User: The target is a polymerase nucleotidyl transferase domain-containing protein from Oceanospirillaceae.

Target sequence: MTEDRLMLTLIEHNRSRIIDACQQFQVQRLSLFGSAATDQFNEQASDIDLLVEFNAQLKPTEYSACYFGLLSHLEVLLDRDIDLLTRSSLKNPYLKASIESTQQVLFDAA

Starting nanobody, numbered sequentially along the chain: QVQLQESGGGLVQPGGSLRLSCAASGTIVSRYAMGWYRQAPGKERELVASIRRRGNTEYAESVEGRFTISRDNVKNTLYLQMNSLKPEDTAMYYCRDYFSDSWGQGTQVTVSS

Computed backbone of the complex, before any changes:
Amino acid sequence: MTEDRLMLTLIEHNRSRIIDACQQFQVQRLSLFGSAATDQFNEQASDIDLLVEFNAQLKPTEYSACYFGLLSHLEVLLDRDIDLLTRSSLKNPYLKASIESTQQVLFDAA
Amino acid sequence: QVQLQESGGGLVQPGGSLRLSCAASGTIVSRYAMGWYRQAPGKERELVASIRRRGNTEYAESVEGRFTISRDNVKNTLYLQMNSLKPEDTAMYYCRDYFSDSWGQGTQVTVSS
């Protein structure tokens, strides 16, 4: 089983709990992307790359609670470090296009 | 049950330094994202600094370059080193554990001009 399939199995096993966390922390969309398909496997400390979009109506004072709350819950749930990127943090248009073309949507509130 | 106890606040002159501590029990400071907030009289509580599980830090623009968030995993304690203090830094300072959504009771920092 490749690293990508092991990662997807971990995600699918926890799908309902991931959805619960997204609802708890006002996530609009959560996607898996990127380096899960790399040739380099670290059995002890593989990161999970996620792209998050929060409810557009979040106040700045609510944002940090939702971001770090989601991050903390997912890190516990998946027992791994999470690289949690926001859509607004994507400044490089080539990286942004690459992520958007390869992402797998895990949760969409719509 | 998570308990967070802040200490290290006090009265300090402008340009001075303070180190705030947040002793934690019922949680592990290296395991979850944590943060420092402050609230001045009549204002909303605002995020000052945060630290992620793997150690990445973020700061409010108003404190960037002057404040440093850190932790000691052996002592299970979160810190905020505050340098070059200004009167506008006067506030009650709180630590927060994001996983449990727990707050400490706060420690007062007063920078008198």
């Amino acid at each position: 089983m490749t690293e990508d399939r092991l990662m997807l199995t971990l995600i699918e096993h926890n799908r309902s709990r991931i959805i619960d966390a997204c609802q708890q922390f006002q996530v609009q969309r959560l996607s898996l992307f990127g380096s899960a398909a790399t040739d380099q496997f670290n059995e002890q400390a593989s990161d999970i790359d996620l792209l998050v979009e929060f409810n557009a109506q979040l106040k700045p004072t609510e944002y940090s609670a939702c971001y770090f709350g989601l991050l903390s819950h997912l890190e516990v749930l998946l027992d791994r470090d999470i690289d949690l990127l926001t859509r607004s943090s994507l400044k490089n248009p080539y990286l942004k296009a690459s992520i958007e073309s390869t992402q797998q949507v895990l949760f969409d509130a719509a | 049950q998570v308990q967070l106890q802040e200490s290290g606040g006090g009265l300090v002159q402008p340009g001075g330094s303070l180190r705030l501590s947040c002793a934690a029990s019922g949680t592990i400071v290296s395991r979850y994202a944590m943060g420092w907030y402050r609230q001045a009289p009549g204002k909303e509580r605002e995020l000052v600094a945060s630290i992620r599980r793997r150690g990445n830090t973020e700061y409010a623009e108003s404190v960037e370059g002057r404040f440093t968030i850190s932790r000691d995993n052996v002592k299970n304690t979160l810190y905020l080193q505050m340098n070059s203090l200004k009167p506008e830094d006067t506030a009650m300072y709180y630590c927060r554990d994001y996983f449990s959504d727990s707050w400490g009771q706060g420690t007062q920092v007063t920078v008198s001009s």

Advisor: All the structures and outcomes here come from computation, so they are plausible predictions that no experiment has confirmed.

User: The first trial is Y98H/F99D, in the binder's CDR3. Tyr98 rests on target Ala65 and Phe68, while Phe99 lies against target Ser72, His73 and Val76, with a backbone hydrogen bond to His73. What happens?

Advisor: It ranks far worse than the start, and no reliable binding pose emerges. Polar replacements probably cover this helical surface poorly, though either substitution could be responsible.

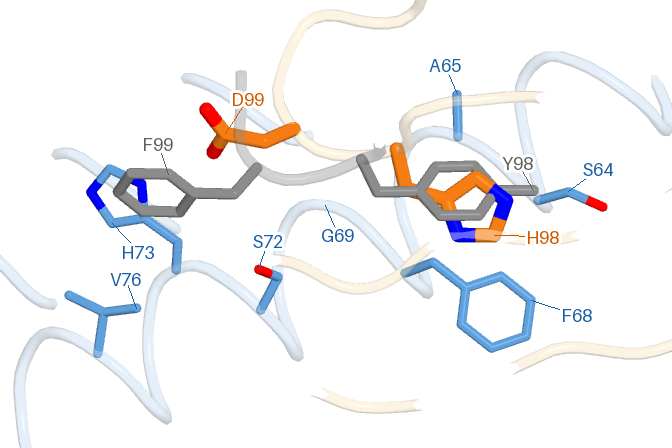
Y98H/F99D near target Ala65, Phe68 and His73, with old side chains gray, new ones orange and target residues blue. Here and below, any dashes link polar atoms that lie close in one sampled model; only those that persist from model to model count as bonds in the text.

User: What about Y98M alone, putting a flexible hydrophobic chain against target Ala65 and Phe68?

Advisor: This also ranks far worse, with no dependable placement on the target. Hydrophobicity alone seems insufficient, and the site may need a flat ring.

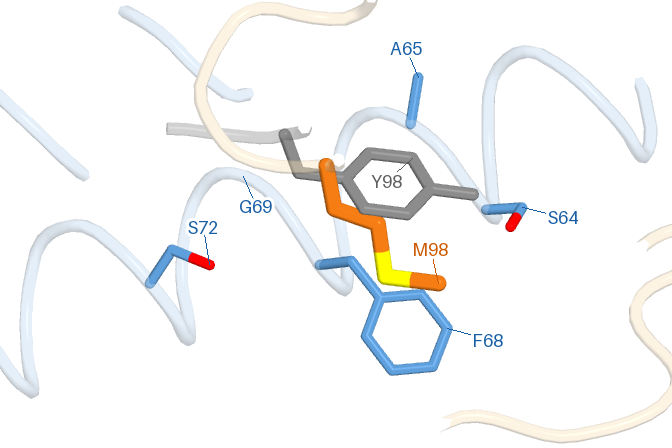
Y98M beside target Ala65 and Phe68.

User: Next is Y32H/R52H/R53Y/F99Y. In CDR1, Tyr32 touches target Val76. In CDR2, Arg52 contacts target Leu71 and the Ile82 backbone, and Arg53 engages target Glu75 and forms a salt bridge with Asp81. Phe99 covers the target's His73 patch.

Advisor: The rank is about the same, so the start remains the current lead. His32 only grazes target Ser72 and Val76, His52 sits on target Phe68 and Leu71, and Tyr53 hydrogen-bonds to target Glu75 and Asp81. Tyr99 keeps the Ser72 and His73 contacts. Binder Arg54 trades target Asp47 for Glu75, among other changes, so gains and losses may cancel.

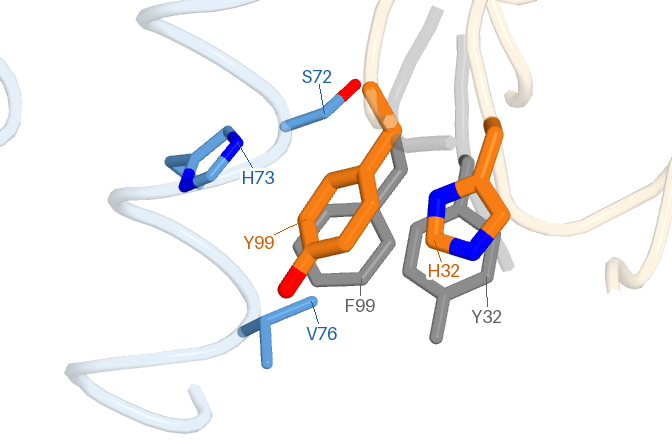
F99Y and Y32H near target Ser72, His73 and Val76.

User: And Y98F, which removes the hydroxyl from the ring on target Ala65 and Phe68?

Advisor: It ranks better and becomes the current lead. Phe98 touches the same residues, so the contacts don't explain the gain. Perhaps this nonpolar spot favors a ring without a polar group to bury.

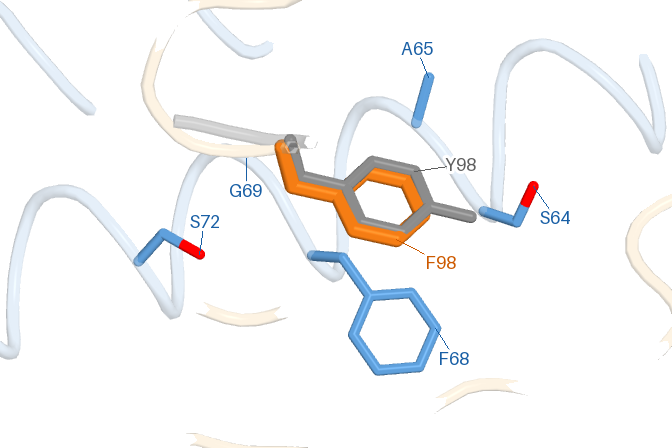
Y98F against target Ala65 and Phe68.

User: On that background comes Y32K/R52K/R54F/F99L. Tyr32 meets target Val76, Arg52 meets target Leu71, and Phe99 covers the His73 patch. Arg54, in CDR2, forms salt bridges with target Asp47 and Asp83 and leans on Asp81.

Advisor: The variant ranks far worse, and its binding mode is unresolved. A phenyl ring among aspartates and the loss of the ring at 99 are both plausible causes, but neither is tested separately.

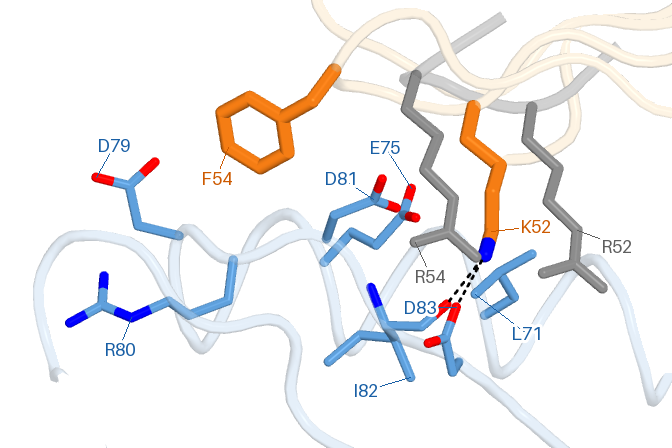
R52K and R54F near target Leu71, Asp81 and Asp83.

User: How does S50T/R53Y/F98N/F99Y fare? Ser50, in CDR2, touches target Phe68, as does Phe98. Arg53 engages target Glu75 and Asp81, and Phe99 lies on His73.

Advisor: It falls far below the current lead, with no trustworthy pose. Tyr53 and Tyr99 are tolerated together in trial 3, which points toward Thr50 or, more likely, the small, polar Asn98.

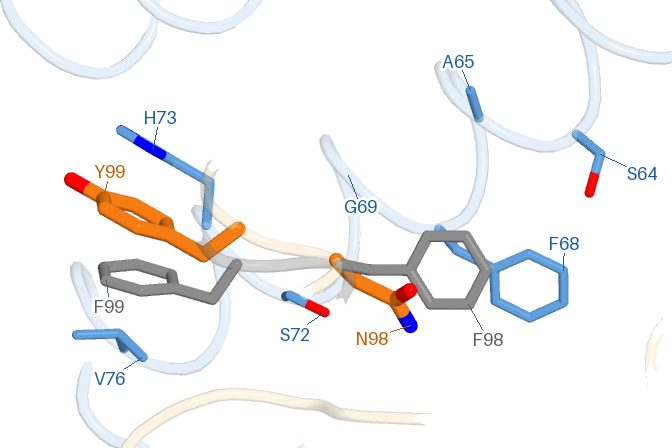
F99Y and F98N near target Ala65, Phe68 and His73.

User: Then there is Y32R/S50G/R54A/F98L. Tyr32 contacts target Val76, Ser50 and Phe98 flank target Phe68, and Arg54 reaches target Asp47 and Asp83.

Advisor: The ranking is far worse, and the model cannot settle on a complex. Leu98 lacks a ring, while Gly50 and Ala54 strip away side chains that touch the target. Any of these could contribute, as could Arg32.

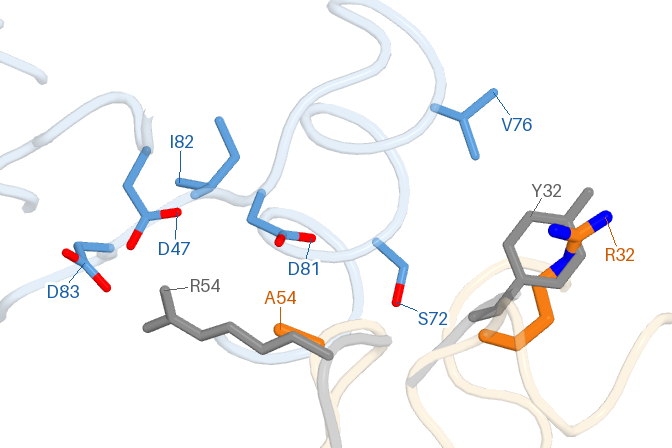
R54A and Y32R overlaid on the earlier pose, near target Asp47, Val76 and Asp83.

User: What does A33D/R52E do? Ala33, in CDR1, sits against target Phe68 and hydrogen-bonds through its backbone to Ser72. Arg52 lies on target Leu71.

Advisor: It ranks far worse and yields no credible pose. The substitutions bring negative charge to a hydrophobic patch bordered by acidic residues, so both burial of charge and repulsion are likely penalties.

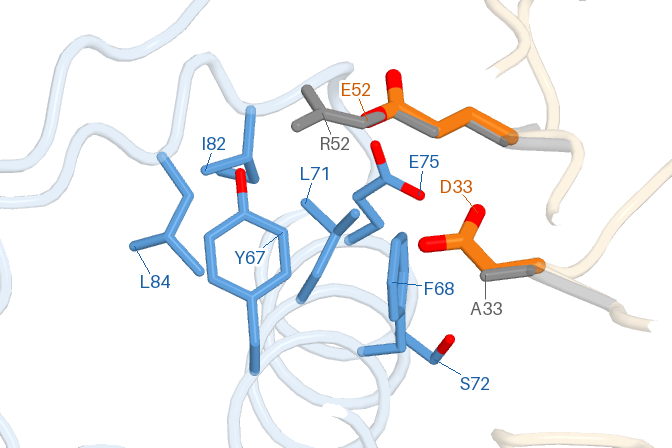
R52E and A33D overlaid on the earlier pose, near target Phe68, Leu71 and Glu75.

User: And F98I alone, replacing the ring on target Ala65 and Phe68 with a branched chain?

Advisor: Isoleucine ranks far worse, leaving the pose uncertain. Together with methionine, it suggests that aliphatic side chains cannot reproduce the broad, flat contact of phenylalanine or tyrosine here.

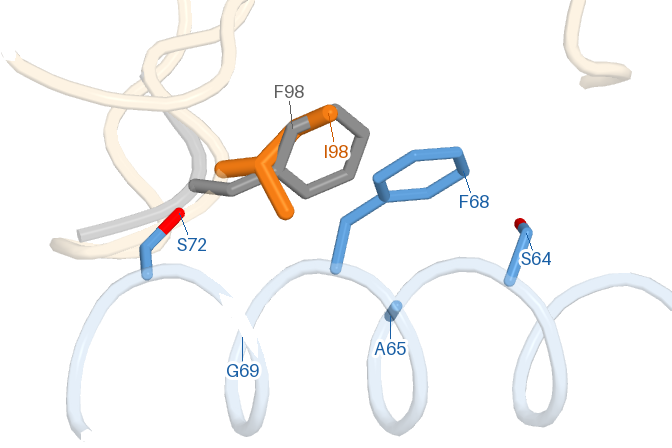
F98I overlaid on the earlier pose, beside target Ala65 and Phe68.

User: Next comes R52Y/R53K/R54N/F98Q. The arginines span target Leu71, Glu75 and the aspartates at 47, 81 and 83, while Phe98 rests on target Ala65 and Phe68.

Advisor: This ranks far worse too, without a convincing complex. Losing the ring at 98 could be enough, so the result says little about the individual CDR2 substitutions.

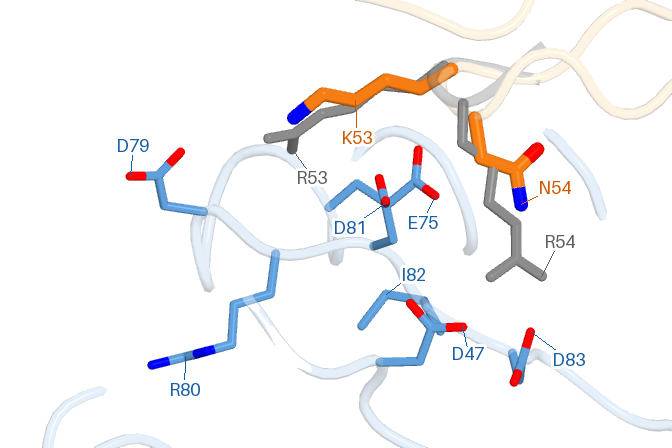
R54N and R53K overlaid on the earlier pose, near target Asp47, Glu75 and Asp81.

User: What about R54K/F99Y? Arg54 pairs with target Asp47 and Asp83, and Phe99 covers target Ser72, His73 and Val76.

Advisor: The pair ranks better and is carried forward into the current lead. Lys54 keeps the salt bridges, Tyr99 keeps the packing and the backbone hydrogen bond, and binder Arg52 now also reaches target Phe68. Both substitutions preserve the chemistry of their sites, but the nearly unchanged contacts don't reveal which one helps.

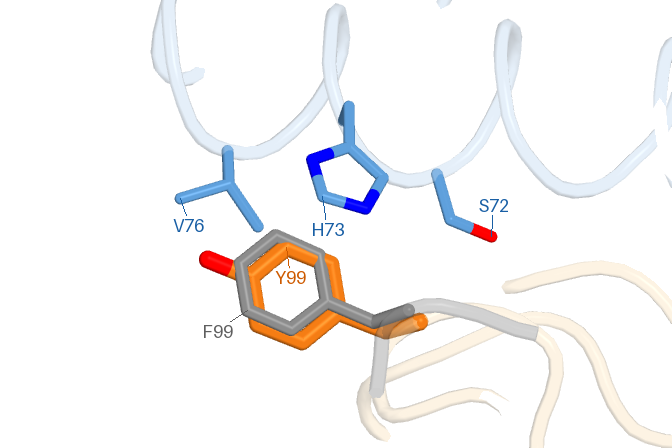
F99Y against target Ser72, His73 and Val76.

User: Now R53N. Arg53 lies along target Glu75 and forms a salt bridge with Asp81.

Advisor: That single substitution ranks far worse, and no well-defined pose remains. Asparagine is neutral and probably too short to span these acidic residues. The larger, polar tyrosine reaches both in trial 3, so reach may matter alongside charge.

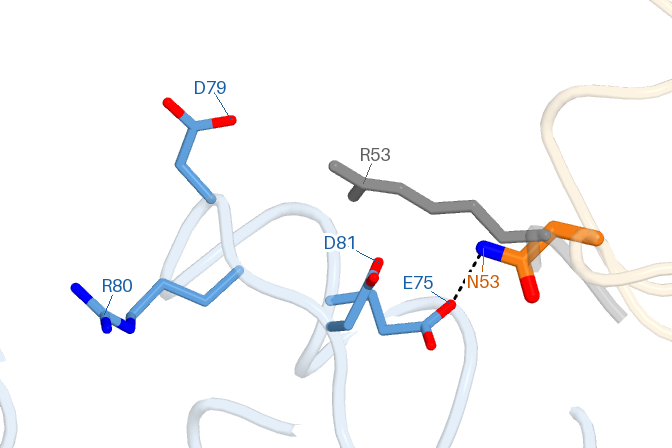
R53N near target Glu75 and Asp81.

User: How about R52I/K54L/R96N/Y99S? Arg52 contacts target Tyr67, Phe68 and Leu71, and Lys54 pairs with target Asp47 and Asp83. In CDR3, Arg96 touches target Ala65 and Tyr99 covers the His73 patch.

Advisor: It ranks far worse, with no reliable docking. Ser99 gives up the aromatic surface and Leu54 brings a greasy chain to the aspartates, though the cost cannot be divided among the substitutions.

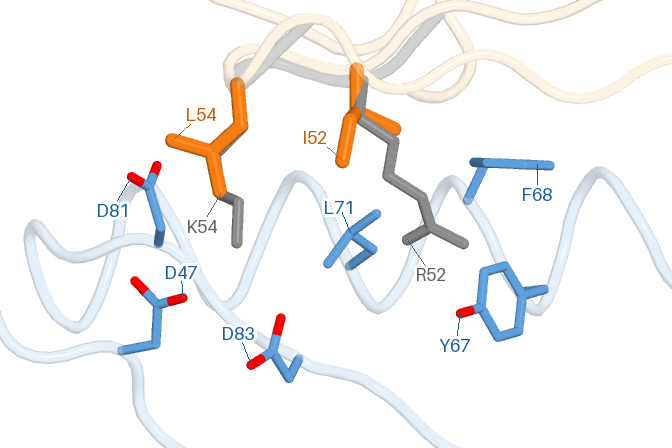
R52I and K54L overlaid on the earlier pose, near target Tyr67, Leu71 and Asp83.

User: The next trial is Y32N/S50V/R52K/R96Y. Tyr32 touches target Val76 and Ser50 touches target Phe68. Arg52 hydrogen-bonds to target Tyr67 and lies over Phe68 and Leu71, and Arg96 meets target Ala65.

Advisor: This one ranks better, and all four substitutions join the current lead. Val50 sits on target Phe68, and Lys52 keeps Phe68 and Leu71 while letting go of Tyr67. Asn32 only brushes the target, and Tyr96 makes no lasting contact. Binder Arg53 gains a salt bridge to target Asp79 and binder Glu58 reaches Phe68, while binder Tyr37 loses its hydrogen bond to target Ser64. A snugger enclosure of Phe68 may help, but no substitution can be credited alone.

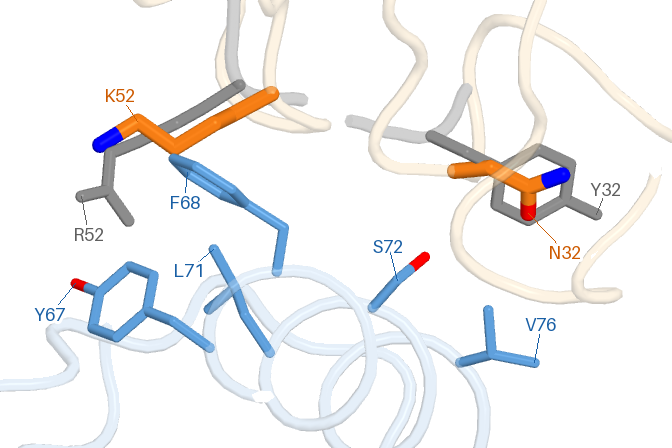
R52K and Y32N near target Phe68, Leu71 and Val76.

User: What happens with R31F/R53S/K54R/Y99N? Arg31, in CDR1, rests on target Val76. Arg53 now contacts target Glu75, Asp79, Arg80 and Asp81, Lys54 pairs with target Asp47, and Tyr99 covers the His73 patch.

Advisor: It ranks far worse, and the binder shifts on the target. Phe31 hardly reaches Val76, while Ser53 and Asn99 retain just hydrogen bonds, to target Glu75 and Ser72 respectively. Arg54 takes over the salt bridges to target Asp79 and Asp81, and binder Tyr37 gains contacts around target Ser64. These apparently cannot make up for the lost packing.

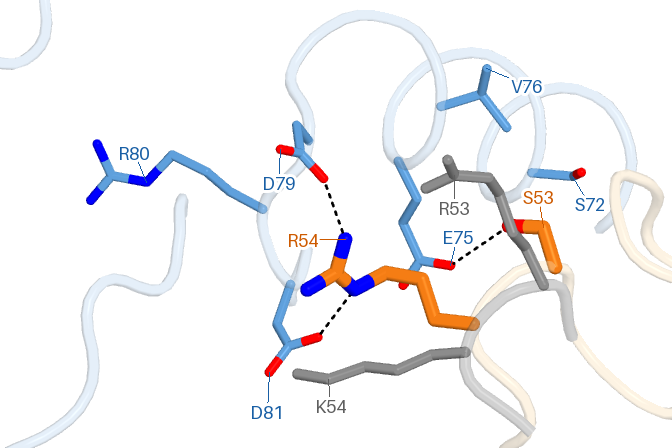
K54R and R53S near target Glu75, Asp79 and Asp81, with the old binder overlaid on the new pose.

User: And R53K/Y99R? Arg53 bridges target Asp79 and Asp81 and hydrogen-bonds to the Arg80 backbone. Tyr99 lies on target Ser72, His73 and Val76.

Advisor: The result ranks far worse, and the pose is undetermined. Lysine keeps the charge but lacks arginine's broad hydrogen-bonding head, while Arg99 replaces a ring with a flexible cation. Either could explain the drop.

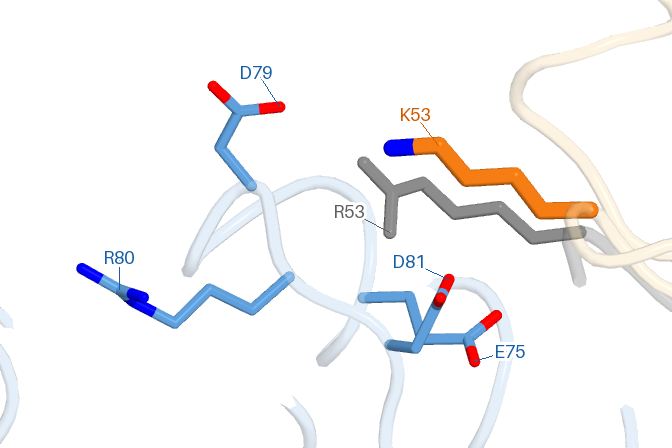
R53K overlaid on the earlier pose, near target Glu75, Asp79, Arg80 and Asp81.

User: Next is N32L/Y99N. Asn32 skims target Ser72 and Val76, next to where Tyr99 covers His73.

Advisor: It ranks far worse. Leu32 is just as peripheral, and Asn99 makes backbone hydrogen bonds to target Ser72 and His73 but packs only against Val76. Binder Phe98 loses target Ala65, and binder Arg53 loses its bond to the target's Arg80 backbone. The missing ring at 99 is the likelier cause, although it is not isolated.

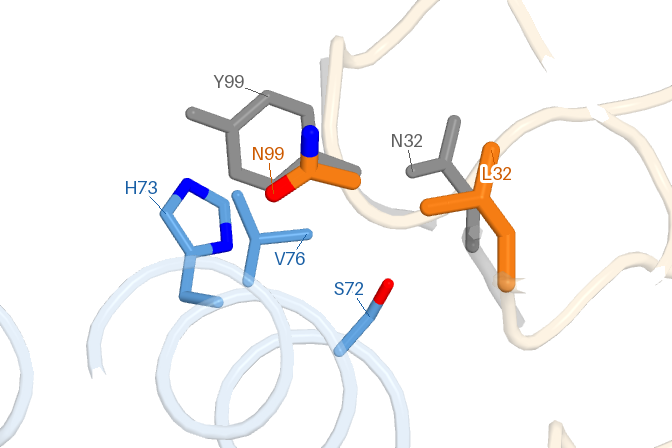
Y99N and N32L near target Ser72, His73 and Val76.

User: What about K54N alone? Lys54 forms a salt bridge with target Asp47 and leans on Asp81.

Advisor: The rank is essentially unchanged, and the current lead keeps Lys54. Asn54 stays against Asp81 without the salt bridge, which suggests that this charge pair adds little in this background.

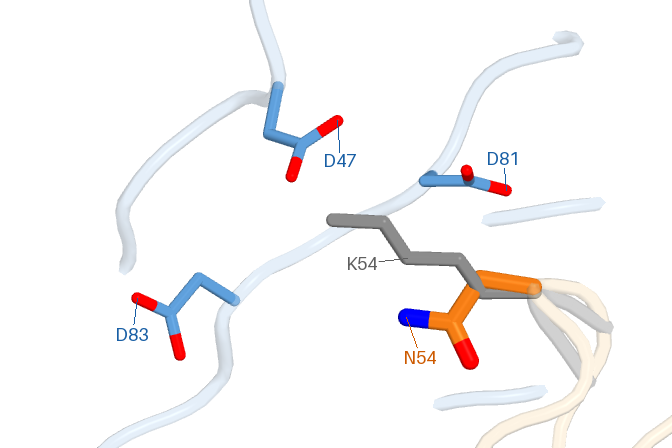
K54N near target Asp47, Asp81 and Asp83.

User: And R53I, at the arginine that engages target Glu75, Asp79, Arg80 and Asp81?

Advisor: Isoleucine here ranks far worse. It makes only glancing contact with target Ser72, Glu75 and Val76, and binder Lys54 swaps its salt bridge from target Asp47 to Asp81. New hydrogen bonds to target Thr61 and Ser64 don't compensate. A short nonpolar chain presumably cannot reach or satisfy the acidic loop.

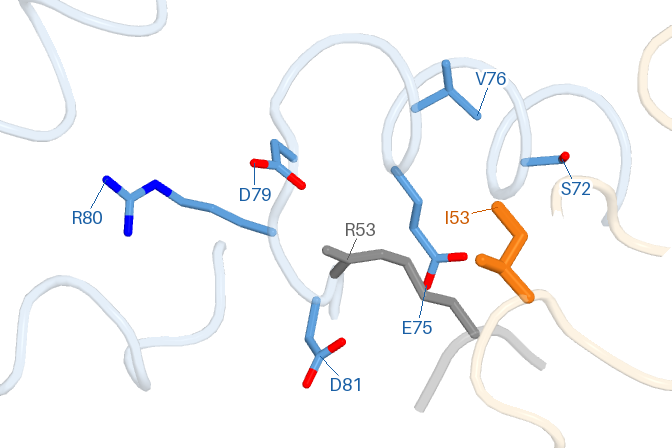
R53I near target Glu75, Val76, Asp79 and Asp81.

User: Which design is best overall, and what does this target want?

Advisor: The best is the design from trial 14, carrying Y32N/S50V/R52K/R54K/R96Y/Y98F/F99Y. It ranks far better than the start, and its interface is predicted with confidence.

Final sequence: QVQLQESGGGLVQPGGSLRLSCAASGTIVSRNAMGWYRQAPGKERELVAVIKRKGNTEYAESVEGRFTISRDNVKNTLYLQMNSLKPEDTAMYYCYDFYSDSWGQGTQVTVSS

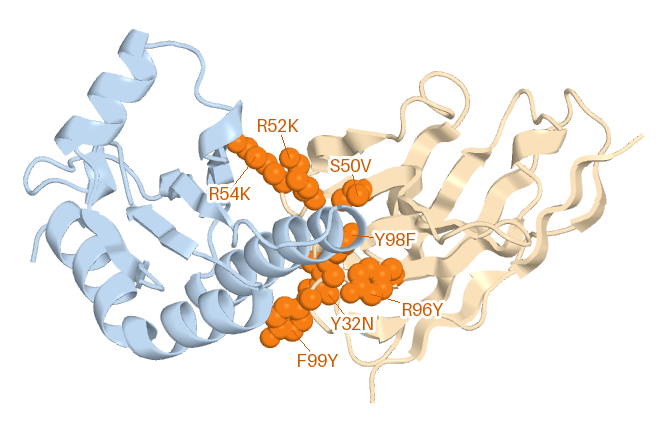
The final complex, with the target pale blue, the binder pale orange and side chains that differ from the start as orange spheres.

The predictions favor aromatic rings in CDR3 lying on the target's helix. Phenylalanine at binder position 98 does best against target Ala65 and Phe68. Tyrosine or phenylalanine at 99 suits target Ser72, His73 and Val76, though every test there involves other substitutions. Binder Leu47, Val50, Lys52 and Glu58 complete the packing around target Phe68, while binder Ala33 hydrogen-bonds to Ser72 and Arg31 covers Val76.

At the acidic loop, the predictions favor a long, hydrogen-bonding side chain at binder position 53, with arginine pairing with target Asp79 and Asp81. Position 54 is more forgiving, accepting arginine, lysine or asparagine, and position 32 can do without a large ring.

They argue against aliphatic or small polar residues at 98 and short side chains at 53. Less certainly, they also disfavor losing the ring at 99, placing hydrophobic residues at 54, and introducing acidic residues at 33 and 52.